# Substitutions in a helical minibinder against the filarial cystatin CPI-1

The target was CPI-1, a cystatin-type cysteine proteinase inhibitor from filarial nematodes (Filarioidea).

Target sequence: MFYLIIWFSAFAIISKSFAREIRLGKLTNDNEDDEEIQEVAEKAMIQVNEKMKYDNLYKLVKVINARTQVVAGMKYYLTILTAPTTCRKNSGMSPANCAIDHSKPKKKVILEVWSAPWQNIFKVTMA

The starting design, an 88-residue minibinder: SKKEKRRIRKIKKAILLKVLKNHHEDSKRQGEPDFSPEVLESKQQFARNEAKKAGLSEEDQDDVEEQLKNIMEDMKLEYEEEQAKKNQ

Predicted structure:
């Protein structure tokens, strides 16, 4: 009796992650040039810059690859190309309005974005 | 064609998101989500009706219903796990 209760609690915790991944909506390849994909990638750059350990803002250059999946909202799997800019991170500038610093290398970033606007959710995770 | 497949995929995603938003709004009014077979069936019918209005084939209507079922079953499992935590 008691061993089943303990085992069930541990199993329930582990099973949560696996069950969620099995029952997601269909994963599809999307057009990188779609307006929705571009808007999500651009919005994600706010959190990308927060997570990067550089002093200057990076801006979106292009979306290399995009896959999406309906969940409780939409999940986006993005591979993006970013470039450092001449604007400092805490300048209050939008990255899109900053000039690219061509003296420094571009950086490829792999992102997962979960967006559910009706729940006020927009969460970026960097790989 | 590739262009037509992309259009249909976007329509399906829009329908799925519309139905999921509707379910969330119902959950807020009721104070908790309802994952009973009756509610699932009702939401599937809603999704099928939206797909019909958008001109999707019966095959694509079936696909939308199946995707919605899978998504809502995941939402149910997540909700049940959260309730189990509260009762520990």
């Amino acid at each position: 009796m008691f061993y089943l209760i303990i085992w069930f609690s541990a199993f329930a915790i582990i099973s949560k992650s696996f069950a969620r991944e099995i029952r997601l909506g269909k994963l599809t390849n999307d057009n990188e040039d779609d307006e929705e994909i571009q808007e999500v990638a651009e919005k994600a750059m706010i959190q990308v810059n927060e997570k990067m350990k550089y002093d200057n803002l990076y801006k979106l250059v292009k979306v290399i690859n995009a896959r999406t999946q309906v969940v409780a909202g939409m999940k986006y799997y993005l591979t993006i190309l970013t470039a450092p800019t001449t604007c400092r991170k805490n300048s209050g500038m939008s990255p899109a309005n900053c000039a690219i610093d061509h003296s420094k290398p571009k950086k490829k970033v792999i992102l997962e974005v979960w967006s559910a606007p009706w729940q006020n959710i927009f969460k970026v995770t960097m790989a | 064609s590739k262009k037509e497949k992309r259009r249909i995929r976007k329509i399906k995603k829009a329908i799925l998101l519309k139905v999921l938003k509707n379910h969330h709004e119902d959950s807020k009014r009721q104070g908790e989500p309802d994952f009973s077979p009756e509610v699932l069936e009702s939401k599937q019918q809603f999704a099928r009706n939206e797909a019909k209005k958008a001109g999707l084939s019966e095959e694509d209507q079936d696909d939308v219903e199946e995707q919605l079922k899978n998504i809502m079953e995941d939402m149910k499992l997540e909700y049940e796990e959260e309730q189990a935590k509260k009762n520990q």

The site on the target had three parts. A largely polar stretch ran from helical R20 through a loop carrying R23, K26, T28, D30 and D34. Strand residues T68, V70 and M74, with the V71–G73 turn, offered a more hydrophobic surface, and a separate loop supplied W118 and Q119. The binder met this site with helices 1 and 3.

Each variant was made from, and compared with, the best design up to that point, called the parent sequence. However plausible they look, all structures and binding effects here were computed, not measured.

## E78→D

The binder bearing E78→D was predicted to engage the target about as tightly as the parent sequence did. On helix 3, E78 had only grazed target R20, whereas the shorter aspartate formed a salt bridge with it. Ion pairs compete with water, which may be why this one brought no clear gain. E78 was retained.

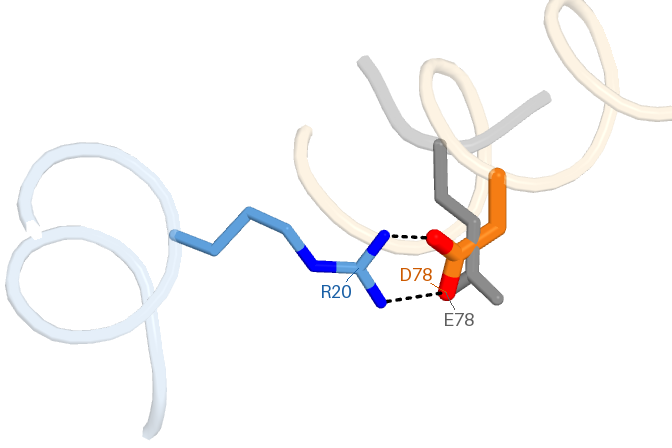
E78→D beside target R20, with the old side chain in gray, the new one in orange and the target residue in blue. Throughout, dashed lines are the polar contacts of just the one model drawn; some don't hold up in repeat predictions, and the text doesn't count them.

## R6→E and D74→N

The variant with R6→E and D74→N behaved as an improved binder in the predictions. Position 6, on helix 1, only brushed target N31 before and after. On helix 3, D74 had rested against target R20, while N74 lay against target R23. Binder E81 also gained a salt bridge to R20, and binder K13 gained packing against target T28.

Removing a charge at position 74 may have let helix 3 settle differently among the target's arginines, but neither substitution was tried alone, so neither could take the credit. Both were carried forward.

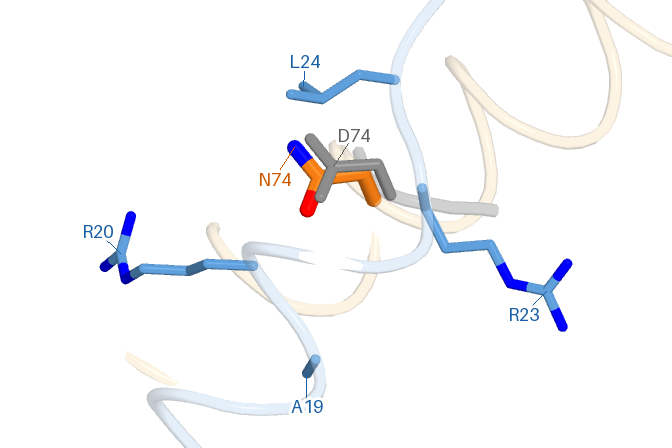
D74→N with target A19, R20, R23 and L24.

## E73→L

Relative to the parent sequence, E73→L was predicted to be detrimental to binding. E73, on helix 3, had formed a salt bridge with target R23, and the leucine found no lasting partner. The hydrogen bond from binder R9 to the backbone of target N29 also disappeared. A hydrocarbon side chain presumably had little to offer where a carboxylate had met an arginine, and E73 stayed.

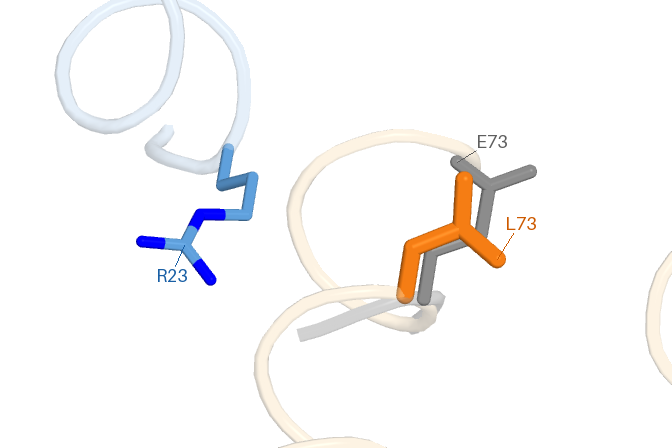
E73→L beside target R23.

## K10→R

When K10→R was made in this binder, predicted binding went down sharply. Either residue at this helix 1 position formed a salt bridge with target D34, and the variant even added a backbone hydrogen bond between binder I71 and target R23. These contacts did not explain the loss, though evidently conserving the charge was not enough. K10 was kept.

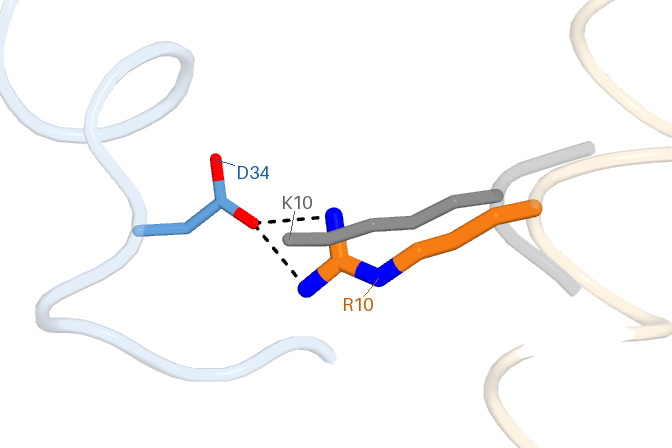
K10→R beside target D34.

## E78→N

E78→N came out of the modelling as probably a neutral change. In the current parent sequence, E78 on helix 3 formed a salt bridge with target R20, and asparagine replaced it with a hydrogen bond. Together with the aspartate result, this suggested that the position accepted several polar partners for R20, charged or not. The parent sequence stood.

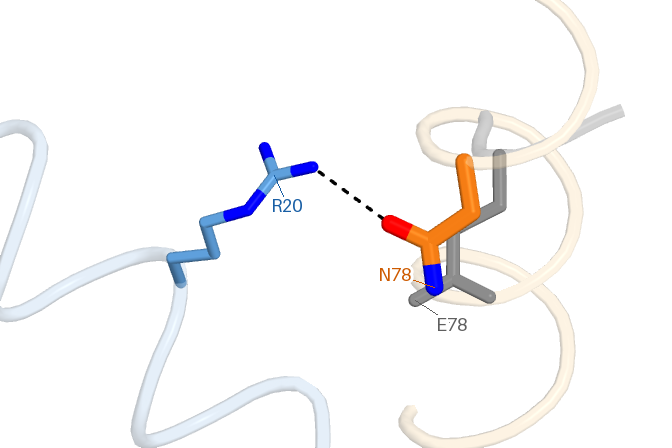
E78→N beside target R20.

## L68→H

L68→H improved the predicted affinity for the target. Neither leucine nor histidine at this helix 3 position kept up any contact with the target, so the interface offered no direct explanation. An effect on how the binder's helices sat together was conceivable, but only a guess. H68 joined the parent sequence.

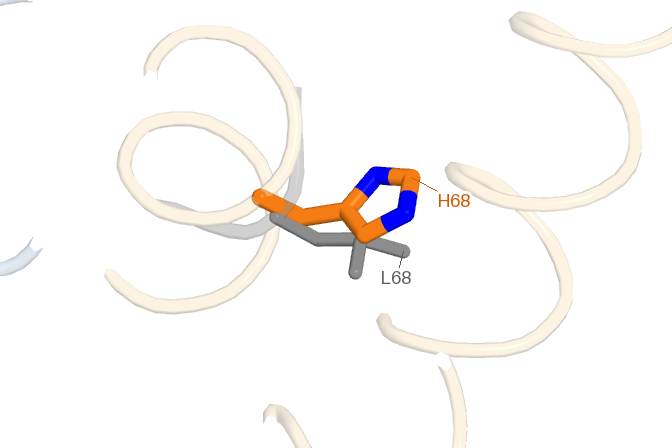
L68→H, with no target residue near enough to be drawn.

## H24→W

The binder bearing H24→W was expected to hold the target about as tightly as the parent sequence did. Both side chains, on helix 1, lay against target W118 and Q119. The larger indole reached no new partner, so the histidine ring probably already supplied what this loop could use. H24 remained.

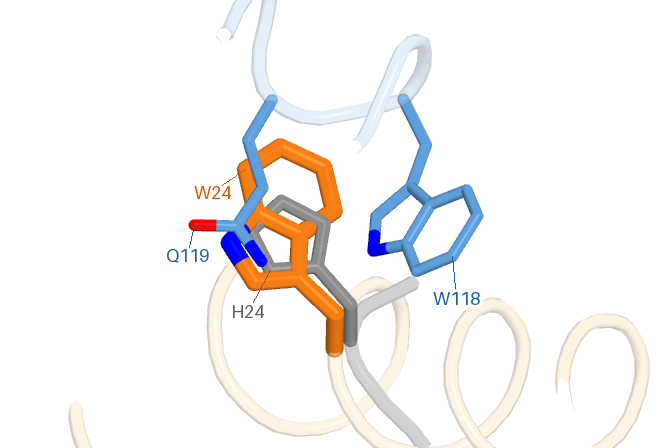
H24→W with target W118 and Q119.

## L16→K

Variant L16→K behaved as a severely compromised binder in the modelling. L16, on helix 1, had sat against target V70. With lysine there, the binder could not be placed reliably on the target, so no new contacts could be read. The likely problem was the cost of stripping water from a charged group next to a valine that could not compensate. Leucine was retained.

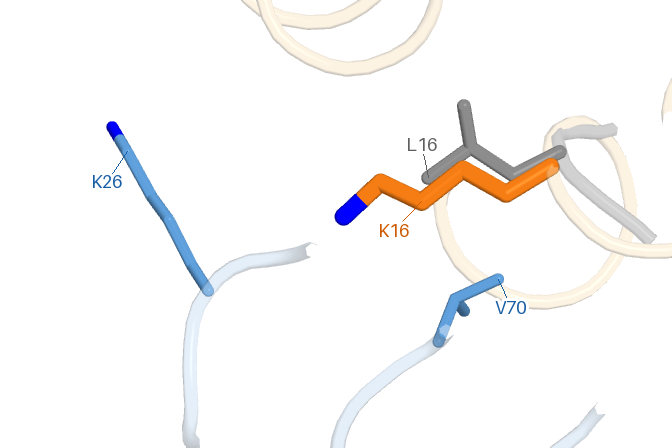
L16→K, with the variant laid onto the parent sequence's pose, near target K26 and V70.

## K13→N

K13→N was computed to be strongly detrimental relative to the parent sequence. K13, on helix 1, had packed against target T28, V70 and M74, hydrogen-bonded to T28 and to the side chain and backbone of T68, and formed a salt bridge with D30. Lysine suits such a mixed surface because it carries a charged hydrogen-bond donor on a long hydrocarbon stem.

Asparagine kept only the packing against V70 and M74, probably being too short to reach the polar partners. Binder R9 left the backbone of target N29 to pair with D30, and helix 3 gained contacts with target R23 and L24, but these did not compensate. The variant was dropped.

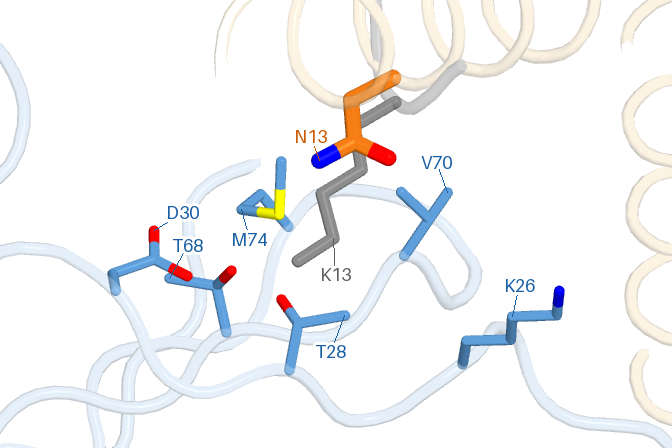
K13→N among target K26, T28, D30, T68, V70 and M74.

## K13→Q

With K13→Q in the binder, predicted binding went down. Glutamine preserved the packing against target V70 and M74 and a hydrogen bond to T68, but lost T28, D30 and the T68 backbone. Elsewhere, binder R9 and K10 gained salt bridges to target D30 and E36, respectively, and binder N74 touched target L24.

Glutamine is one methylene longer than asparagine, and its ability to reach T68 may explain the milder penalty. K13 was kept.

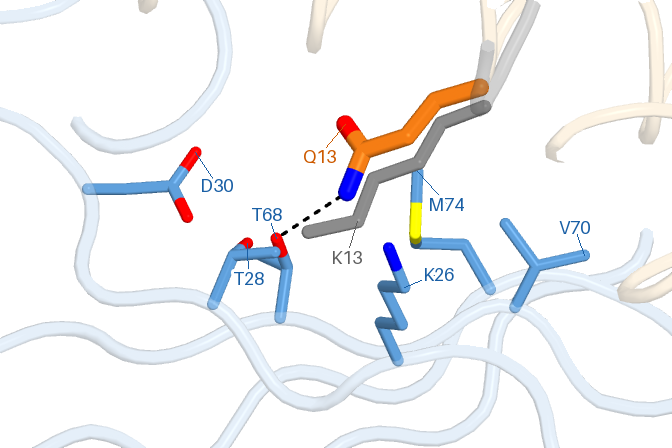
K13→Q among target K26, T28, D30, T68, V70 and M74.

## N74→Y

N74→Y registered as probably a much worse binder in the predictions. N74, on helix 3, had leaned on target R23, and the tyrosine variant gave no trustworthy arrangement of the complex. A bulky ring may have been hard to fit so close to that loop, although no particular clash could be established. N74 stayed.

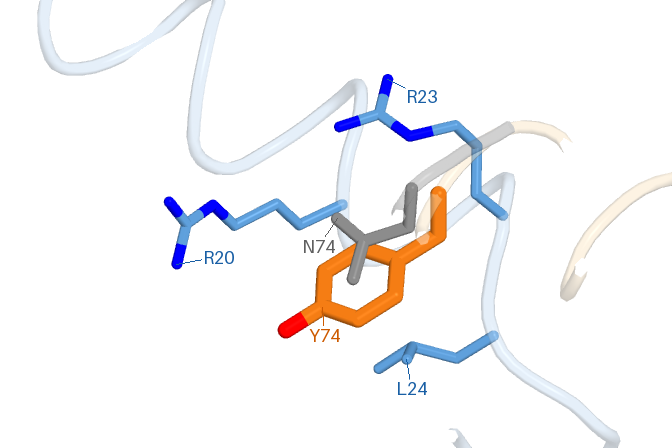
N74→Y with target R20, R23 and L24.

## K13→R and Q67→R

Together, K13→R and Q67→R greatly weakened the predicted affinity. On helix 1, R13 still lay against target V70 and M74 and formed salt bridges with D30 and E36, but lacked lysine's hydrogen bonds to T28 and T68. On helix 3, Q67 had packed against target K26 and hydrogen-bonded to its backbone, whereas R67 made no persistent contact, perhaps repelled by that lysine.

Binder R9, D63 and I71 also lost their respective contacts with target N29, K26 and G25, suggesting a looser grip along the loop. The damage could not be assigned to either substitution, and neither was kept.

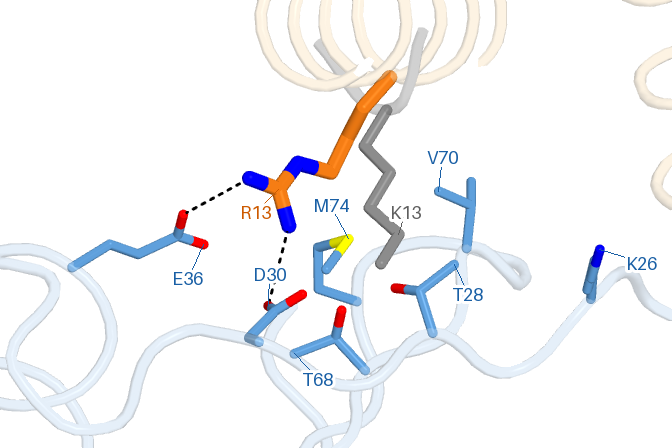
K13→R among target K26, T28, D30, E36, T68, V70 and M74.

## K13→H

The binder bearing K13→H was predicted to engage the target far less tightly than the parent sequence did. Like asparagine, histidine kept the packing against target V70 and M74 but lost the polar bonds to T28, T68 and D30. Binder R9 again traded the backbone of target N29 for D30. A short, rigid and mostly neutral ring apparently could not stand in for lysine's amino group, and K13 remained.

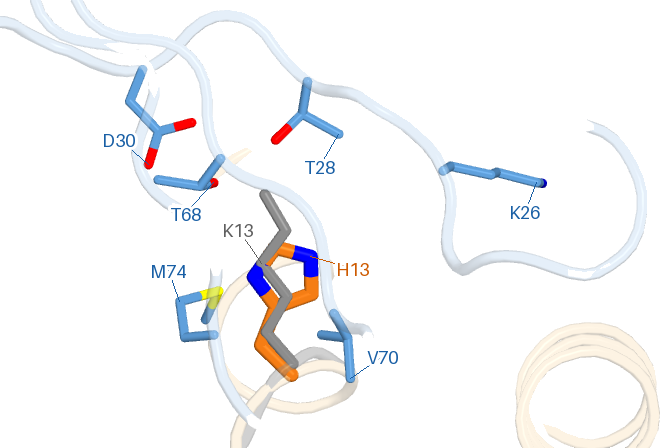
K13→H among target K26, T28, D30, T68, V70 and M74.

## L17→Q

Variant L17→Q behaved as a badly compromised binder in the calculations. L17, on helix 1, had nestled against target G73, M74 and W118, linking the turn to the tryptophan loop. Glutamine still touched M74 and W118 but no longer G73. Its amide probably matched this nonpolar surface poorly compared with a branched hydrocarbon. L17 was retained.

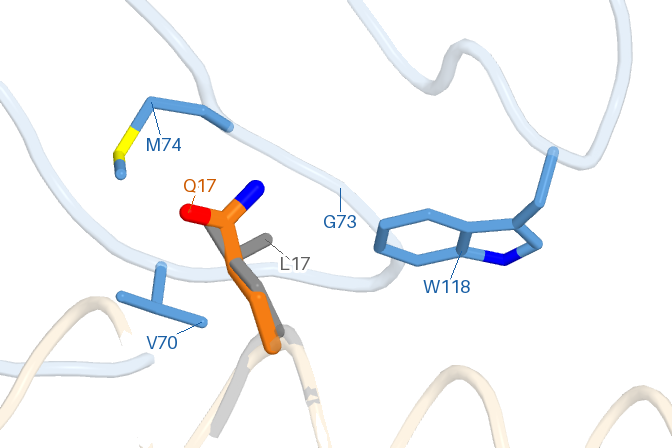
L17→Q with target V70, G73, M74 and W118.

## R9→E

Relative to the parent sequence, R9→E was predicted to be beneficial for binding. R9, on helix 1, had rested on target T28 and hydrogen-bonded to the backbone of N29. Glutamate gave up that bond, kept T28, and added packing and a salt bridge with target K26. Binder L17 gained contact with target V70, and binder E6 no longer sat close to the like charge of target D34.

The salt bridges from binder K13 to target D30 and from binder D63 to target K26 were lost, so neither appeared essential. The charge reversal plausibly gave K26 a better-placed partner, and E9 was carried forward.

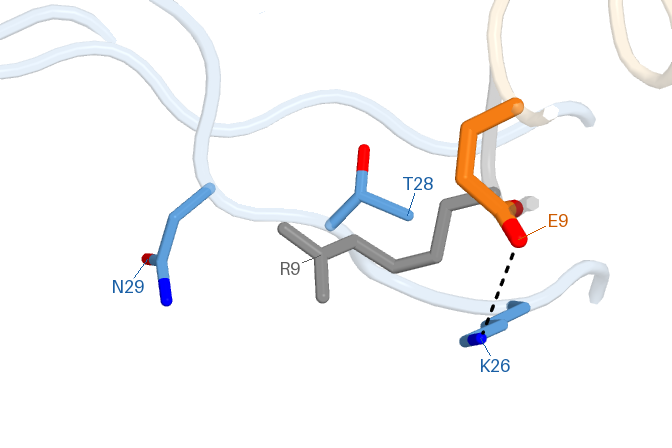
R9→E with target K26, T28 and N29.

## E9→H

When E9→H was made, modelled binding went down. Histidine stayed against target T28 but lost the packing and salt bridge with K26. Binder D63 paired with K26 again, and binder K13 with target D30, without making up the difference. This supported the inference that K26 was better served by an acid at position 9, and E9 was kept.

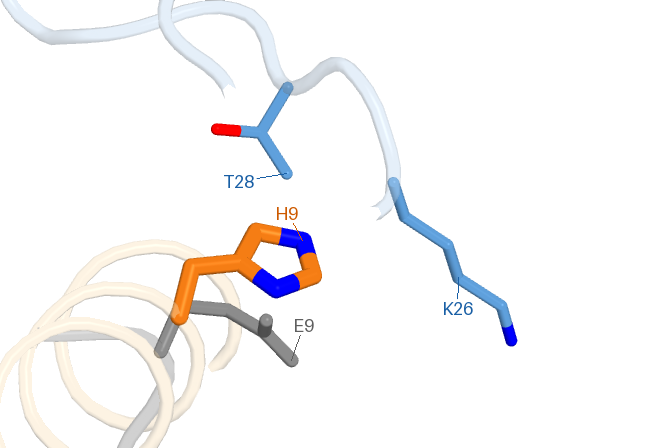
E9→H with target K26 and T28.

## The design with R6→E, R9→E, L68→H and D74→N

The best design overall carried these four substitutions. It was predicted to bind far better than the starting design, and its interface was modelled with confidence.

Final sequence: SKKEKERIEKIKKAILLKVLKNHHEDSKRQGEPDFSPEVLESKQQFARNEAKKAGLSEEDQDDVEEQHKNIMENMKLEYEEEQAKKNQ

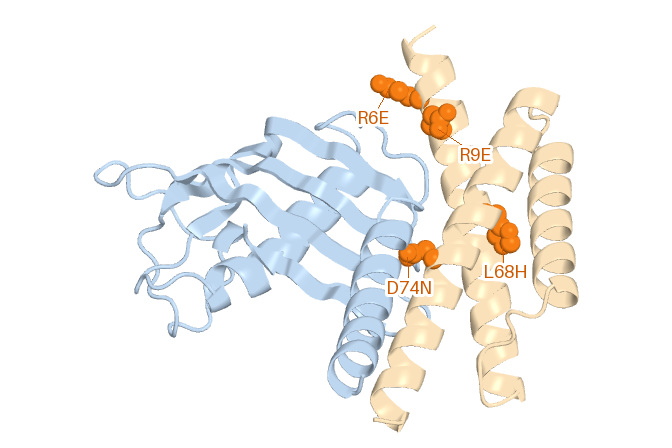
The whole final complex, with the target in pale blue, the binder in pale orange and the side chains that differ from the start as orange spheres.

## What CPI-1 wanted from a binder

The predictions favored a helix 1 with hydrophobic side chains at positions 16 and 17, where leucines covered target V70, G73, M74 and W118. Beside them, lysine was preferred at position 13, seemingly for combining nonpolar packing with hydrogen bonds to target T28 and T68. They also favored glutamate at position 9, facing target K26, and lysine at position 10, facing target D34. Histidine and tryptophan served about equally at position 24, against target W118 and Q119.

On helix 3, the favored design set Q67, I71 and M75 against target K26, V70 and A72, respectively, although none was tested alone. Glutamate was preferred to leucine at position 73 and asparagine to tyrosine at 74, while position 78 accepted glutamate, aspartate or asparagine opposite target R20. Histidine was favored at 68 for no evident reason, and E6 was supported only in combination with N74.

The predictions argued against charge or polarity at binder positions 16 and 17, shorter side chains at 13, a bulky ring at 74, and removing the acids at 9 or 73. They also disfavored arginine at position 10, or at 13 and 67 together, so preserving a lysine's charge was no guarantee of preserving predicted binding.